Q: How does a binder grip a site made of loops, where aromatic rings that favour burial lie among charged groups that need water or a partner? The target is an RNase III inhibitor from Planctomycetaceae, and the binder is a nanobody.

Target sequence: MNLKLKFIHGDILDQPAEGLVCSGNVYLNMSGGVNGALLVRGGEALQRQLHQYLRDEGLKFVPPGYVMEIGPEPFAFRSIVYSVAIDGWYDSNIALAAETLTSALSIIKSRGCTSVNIPALATGYGKLSKQDFGVALRRVLSAREWGFELVNVVERNAYGLEEIQEGYRGEQE

Starting nanobody: QLQLVESGGGLVQAGGSMRLSCAASRNIDDAPFGWHRQAPGKQRELVAKILGSWTGYADSVKGRFTISRDNTKNTVYLQMNSLKVEDTAVYYCAALPPDSFYAYWGQGTQVTVSS

A: It combines nonpolar packing with charge pairing. Binder residues from the framework and all three binding loops, CDR1 to CDR3, surround target Trp89. Binder Lys49 forms salt bridges with target Asp87 and Asp91, and binder Asp29 forms one with target Lys60. Numbering is sequential along each chain, not by an antibody scheme. All structures and binding changes here are computed, and none is confirmed by measurement.

Q: Is the first step, p.Ser100Ile + p.Phe101Ser in CDR3, favourable for binding?

A: It is predicted to be unfavourable, so the start remains the working design. Binder Ser100 makes a backbone hydrogen bond to target Tyr90, while Phe101 rests against the target's Tyr90 and Tyr125. The variant cannot be placed reliably. Losing the ring is a plausible cost, but the two substitutions are not separated here.

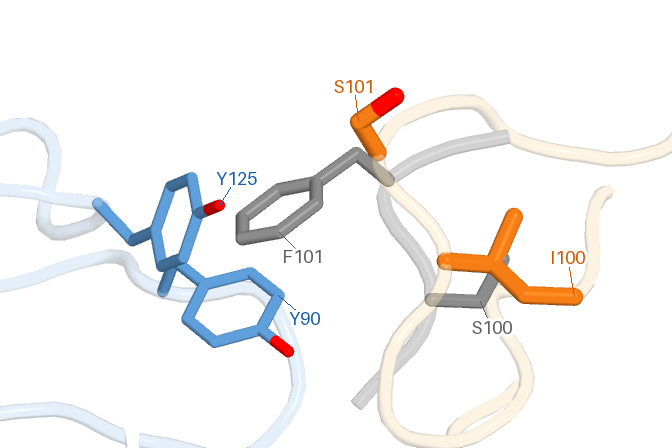
Substitutions p.Ser100Ile + p.Phe101Ser near target Tyr90 and Tyr125, with old side chains gray, new ones orange and target residues blue. Each close-up shows one of several predicted models, with close polar atoms joined by dashes; the description keeps to bonds found in a majority of the models.

Q: Would p.Leu96Val, also in CDR3, make the nanobody bind any differently?

A: Yes, far more weakly in the prediction, so leucine stays. It lies against target Trp89 and Tyr90. Valine is shorter and branches nearer the backbone, so it may fit those rings poorly, though there is no dependable pose to show this.

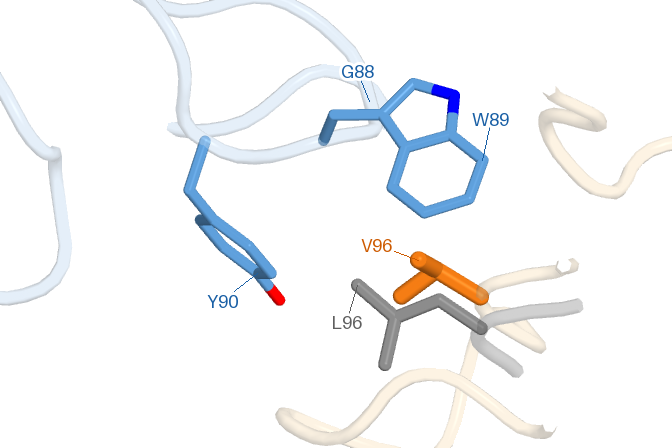
Substitution p.Leu96Val beside target Gly88, Trp89 and Tyr90.

Q: How does p.Ala31Phe in CDR1 affect the favourability of binding?

A: Predicted favourability rises sharply, and Phe31 joins the working design. Both alanine and phenylalanine only graze target Tyr27, so direct contact does not explain the gain. Neighbouring binder Asp30 now meets target Phe61, which may reflect a shift in how the loop sits.

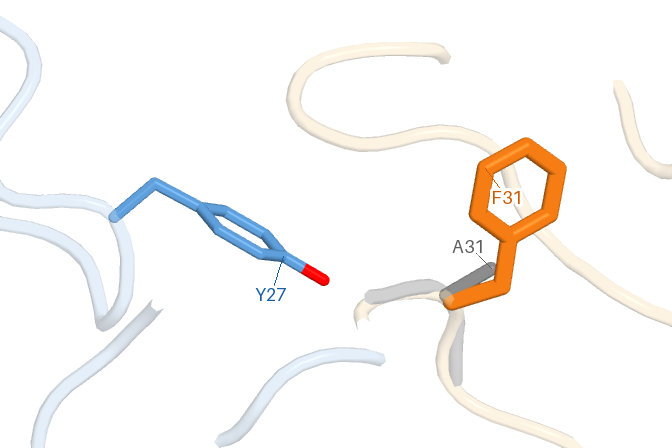
Substitution p.Ala31Phe beside target Tyr27.

Q: What would you anticipate from p.Pro98Ala in CDR3?

A: A large decline in predicted binding, so proline is retained. Either residue touches target Tyr27, but binder Asp30 loses its backbone hydrogen bond to that tyrosine and its contact with target Phe61, while gaining a salt bridge to target Lys60. Proline restricts the backbone and may hold an arrangement on which both loops depend.

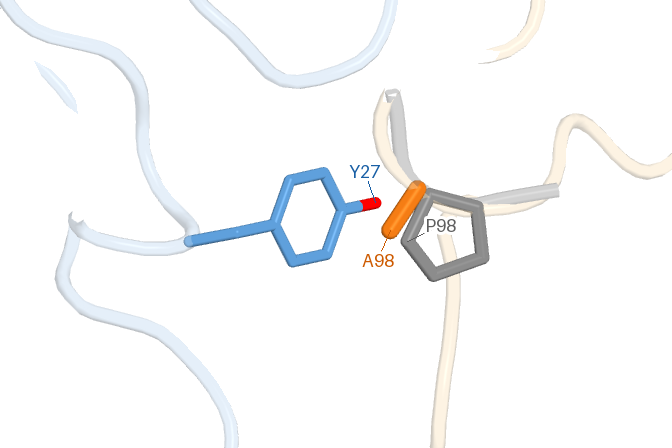
Substitution p.Pro98Ala next to target Tyr27.

Q: Is the p.Phe33Met version a better binder than the working design?

A: Yes, it is predicted to be better, and Met33 is carried forward. This CDR1 position makes a backbone hydrogen bond to target Trp89 before and after. Flexible methionine might be easier to accommodate than a rigid ring, but the contacts leave the reason open.

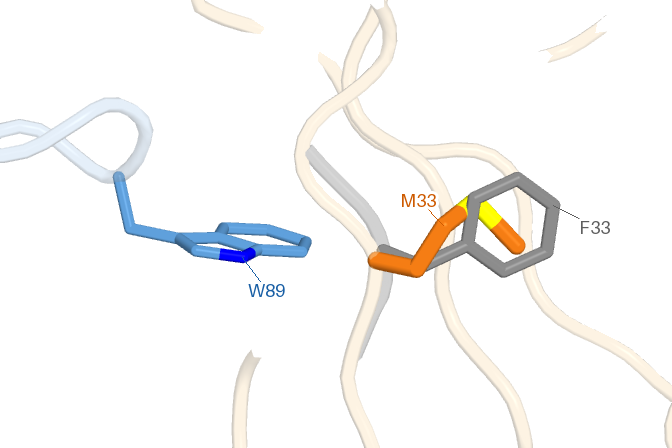
Substitution p.Phe33Met beside target Trp89.

Q: Is p.Met33Thr + p.Gly52Tyr favourable or unfavourable?

A: Strongly unfavourable by prediction, and neither is kept. In the working design, Met33 has its backbone bond to target Trp89, and Gly52 in CDR2 just brushes target Phe61. No trustworthy pose emerges for the variant. Tyrosine could crowd a spot suited to glycine, or branched threonine could disturb CDR1.

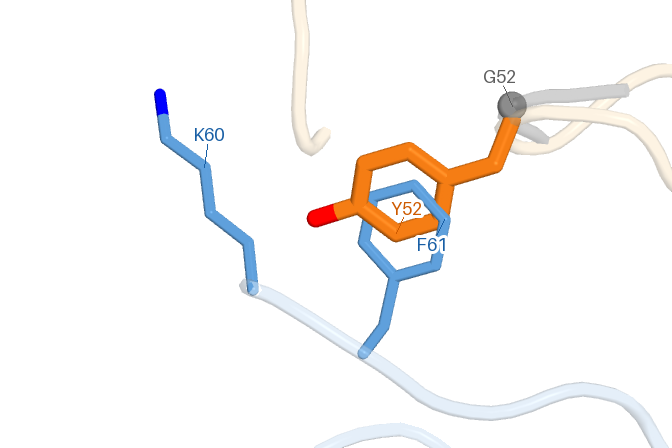
Substitution p.Gly52Tyr near target Lys60 and Phe61, with the variant laid onto the earlier design's pose.

Q: Would p.Leu51Trp in CDR2 change how strongly the nanobody binds?

A: Yes, modelled binding is much weaker, so Leu51 stays. Leucine sits against target Val26 and Phe61, whereas tryptophan lies against target Pro64, Asp87 and Gly88. Binder Asp30 also trades its contact with target Phe61 for a salt bridge to Lys60. The larger side chain seems not to fit the nonpolar patch that leucine covers.

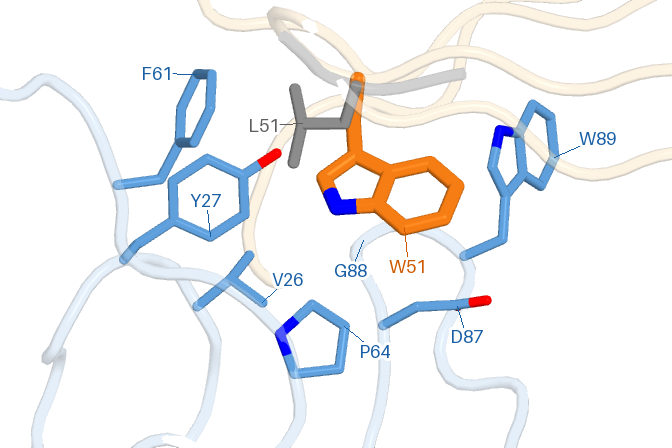
Substitution p.Leu51Trp among target Val26, Tyr27, Phe61, Pro64, Asp87, Gly88 and Trp89.

Q: What does p.Ala95Lys in CDR3 do to the favourability of binding?

A: It falls steeply in the calculation, and alanine remains. Ala95 makes only glancing contact with target Trp89, and the lysine variant has no reliable placement. A long, charged side chain may disrupt this stretch, where binder Ala94 and Leu96 both press against that tryptophan.

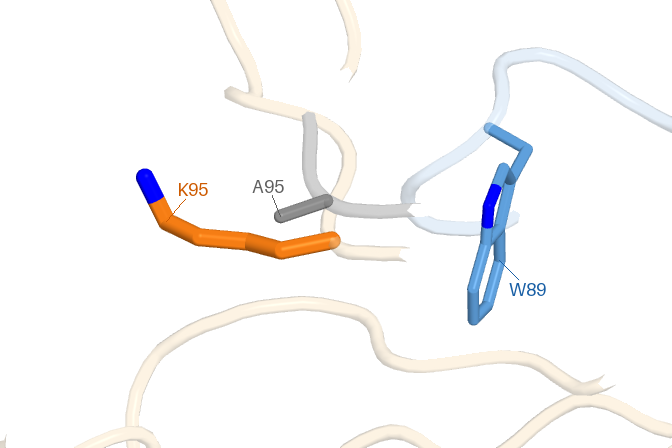
Substitution p.Ala95Lys near target Trp89.

Q: What outcome would you expect from p.Asp29Glu + p.Asp99Leu?

A: A predicted improvement, and both enter the working design. By this step, Asp29 in CDR1 only skims target Lys60 and Phe61; the longer glutamate lies along that lysine and forms a salt bridge with it. In CDR3, Asp99 hydrogen bonds to target Asn29, whereas leucine packs against the target's Tyr27 and Asn29 and makes a backbone hydrogen bond to its Tyr90. Binder Trp54 also gains contact with target Asp87. Better charge pairing and added packing could each help, so neither substitution earns the credit alone.

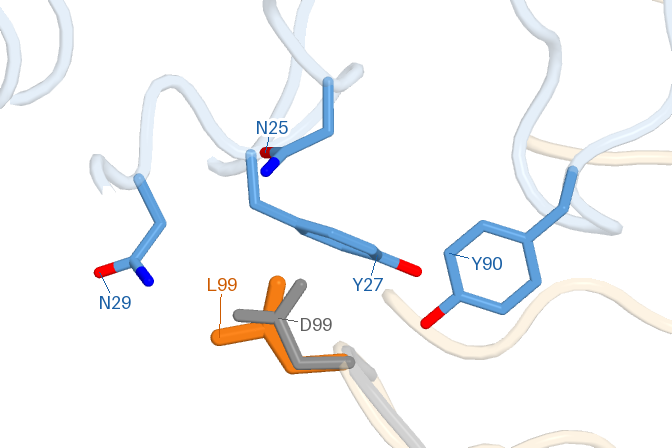
Substitution p.Asp99Leu among target Asn25, Tyr27, Asn29 and Tyr90.

Q: Does p.Asp30Phe in CDR1 make a better binder?

A: No, a poorer one is predicted, so Asp30 stays. Phenylalanine preserves the backbone hydrogen bond to target Tyr27 and the contacts with target Lys60 and Phe61, but binder Glu29 loses its salt bridge. A small acidic residue probably suits the lysine's surroundings better than a bulky ring.

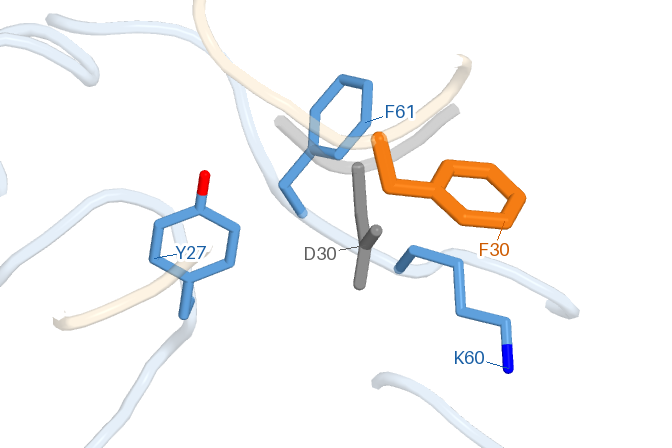
Substitution p.Asp30Phe beside target Tyr27, Lys60 and Phe61.

Q: Is p.Ser100Thr in CDR3 favourable or unfavourable?

A: Neither; it looks neutral in the prediction, and the working design keeps serine. Both small hydroxyl residues make the backbone hydrogen bond to target Tyr90. Binder Leu99 loses its own bond to that tyrosine, with no evident net cost.

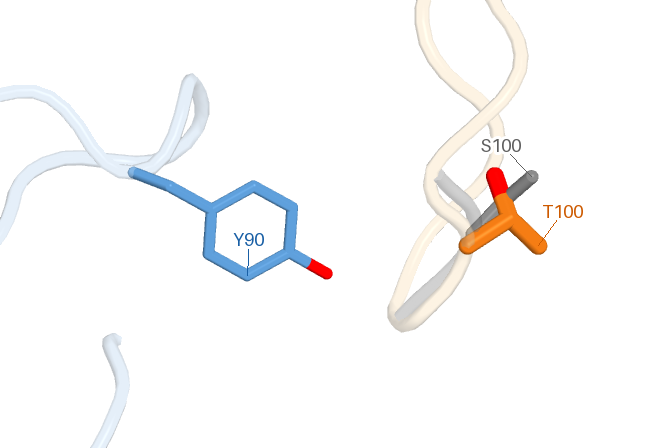
Substitution p.Ser100Thr next to target Tyr90.

Q: Would p.Phe31Ala, restoring the starting residue, alter binding?

A: Yes, it is expected to weaken binding, so Phe31 is retained. Again, either residue scarcely reaches target Tyr27. This agrees with the earlier preference for phenylalanine in this part of CDR1, although the contacts still do not account for it.

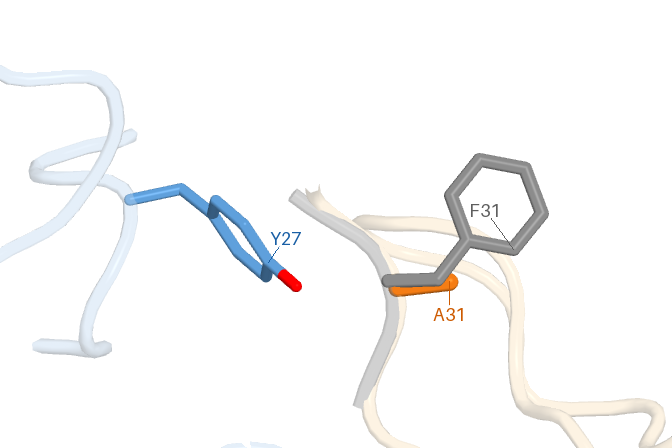
Substitution p.Phe31Ala beside target Tyr27.

Q: How is the favourability of binding affected by p.Leu51Phe?

A: It goes down in the model, and leucine stays. Phenylalanine keeps the contacts with target Val26 and Phe61 and adds target Tyr27 and Gly88, but binder Ala94 comes away from target Trp89. The extra bulk may push nearby surfaces apart, so touching more residues need not mean fitting better.

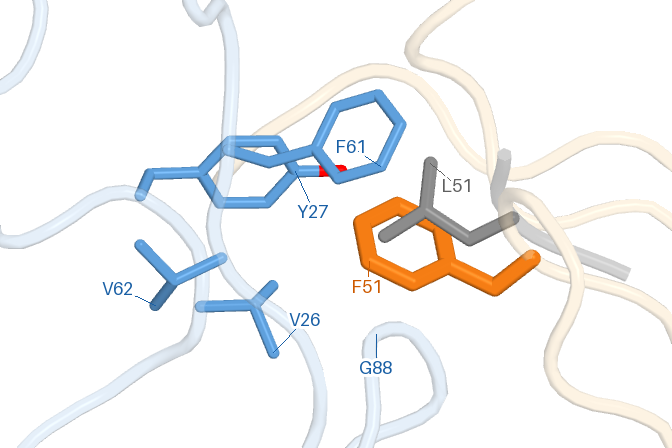
Substitution p.Leu51Phe among target Val26, Tyr27, Phe61, Val62 and Gly88.

Q: What would you anticipate for p.Leu96Tyr?

A: A steep decline in computed binding, leaving the working design unchanged. Leucine nestles against target Trp89 and Tyr90, while the tyrosine variant cannot be positioned with confidence. Since the smaller valine also fares badly, the position appears to need leucine's particular size and shape.

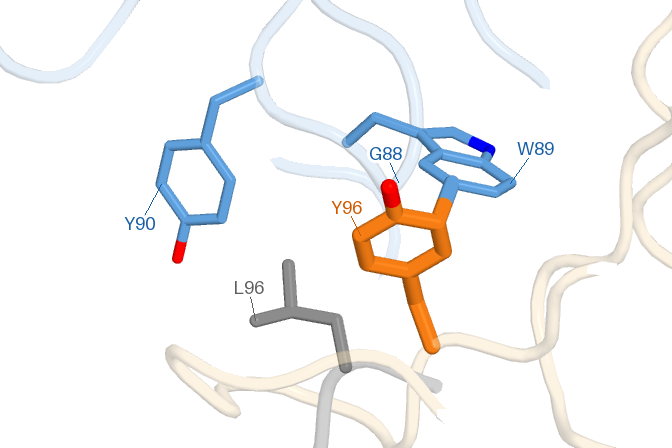
Substitution p.Leu96Tyr near target Gly88, Trp89 and Tyr90.

Q: Is the p.Trp54Leu + p.Leu96Phe version a better binder?

A: No, it is predicted to be far poorer, and both are set aside. Trp54 in CDR2 covers target Pro64 and Asp87, and Leu96 contacts target Trp89 and Tyr90; the variant's contacts are uncertain. The result fits the other replacements of Leu96, but losing tryptophan's broad surface could also contribute.

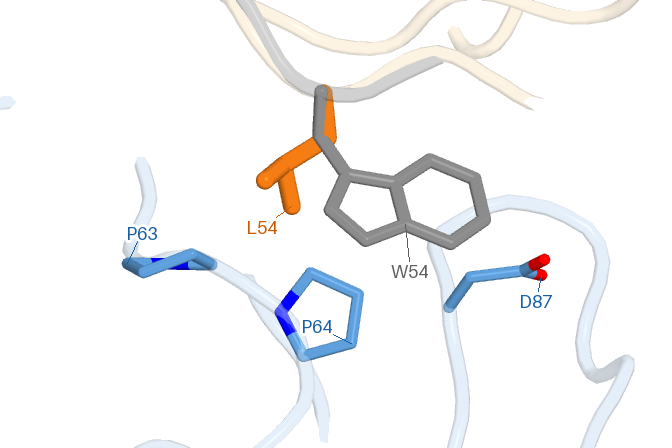
Substitution p.Trp54Leu near target Pro63, Pro64 and Asp87, with the variant superimposed on the earlier design's pose.

Q: Is p.Glu29Lys + p.Leu99Phe favourable or unfavourable?

A: The prediction is strongly unfavourable, so neither is adopted. Binder Lys29 lacks glutamate's salt bridge to target Lys60 and merely grazes target Phe61. Binder Phe99 still meets target Tyr27 and Asn29 but loses the backbone bond to target Tyr90. Binder Asp30 also loses its bond to target Tyr27, though binder Lys49 gains packing against target Asp87. Repulsion between the lysines at binder 29 and target 60 is plausible, but cannot be separated from the effect of the new ring.

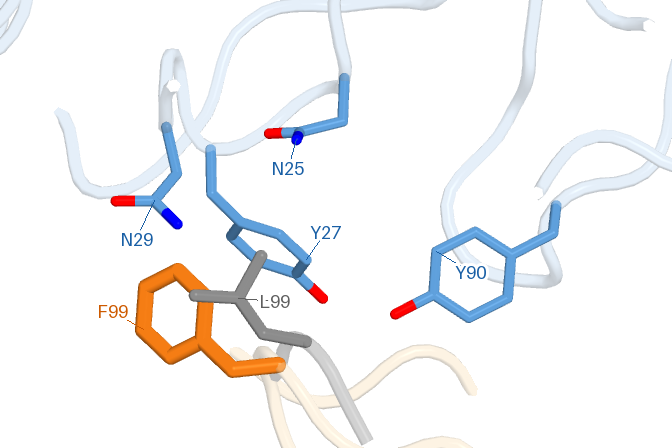
Substitution p.Leu99Phe among target Asn25, Tyr27, Asn29 and Tyr90.

Q: Which design ranks highest overall?

A: The one carrying p.Asp29Glu + p.Ala31Phe + p.Phe33Met + p.Asp99Leu. It is predicted to bind far better than the start, and its interface is modelled with confidence.

Final sequence: QLQLVESGGGLVQAGGSMRLSCAASRNIEDFPMGWHRQAPGKQRELVAKILGSWTGYADSVKGRFTISRDNTKNTVYLQMNSLKVEDTAVYYCAALPPLSFYAYWGQGTQVTVSS

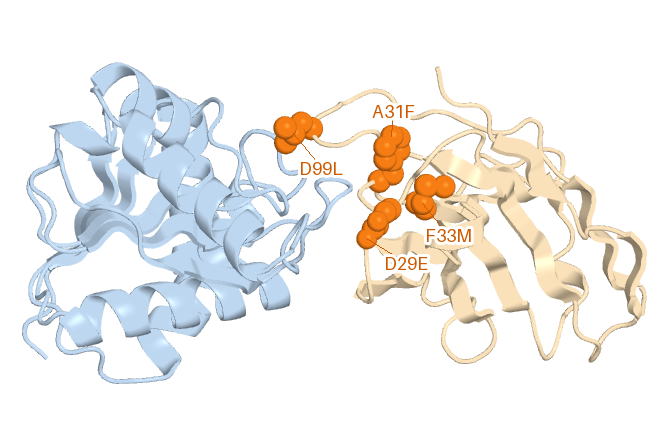
The whole final complex, with the target pale blue, the binder pale orange and side chains that differ from the start as orange spheres.

Q: What does this target want from a binder?

A: The predictions favour closely fitted nonpolar side chains around its aromatic residues. Binder Pro32, Ala94, Leu96 and Ala103 surround target Trp89, with binder Lys49 alongside, pairing with target Asp87 and Asp91. Of these, only Leu96 is varied, and it outranks both smaller and larger replacements. Leucine is also preferred at binder 51, against target Val26 and Phe61, as is proline at 98, against target Tyr27. Binder Phe31 and Met33 are favoured for reasons the contacts leave unclear.

Near target Lys60, the predictions favour acidic residues at binder 29 and 30. They also lean towards leucine at 99 and aromatic rings at 54 and 101, although the evidence at 29, 54, 99 and 101 comes only from paired substitutions. Binder position 100 accepts serine or threonine.

The binder changes they disfavour are aromatic bulk at 30, 51 or 96, valine at 96, lysine at 95 and alanine at 31 or 98. With less certainty, they also argue against a positive charge at 29 and a large side chain in place of Gly52.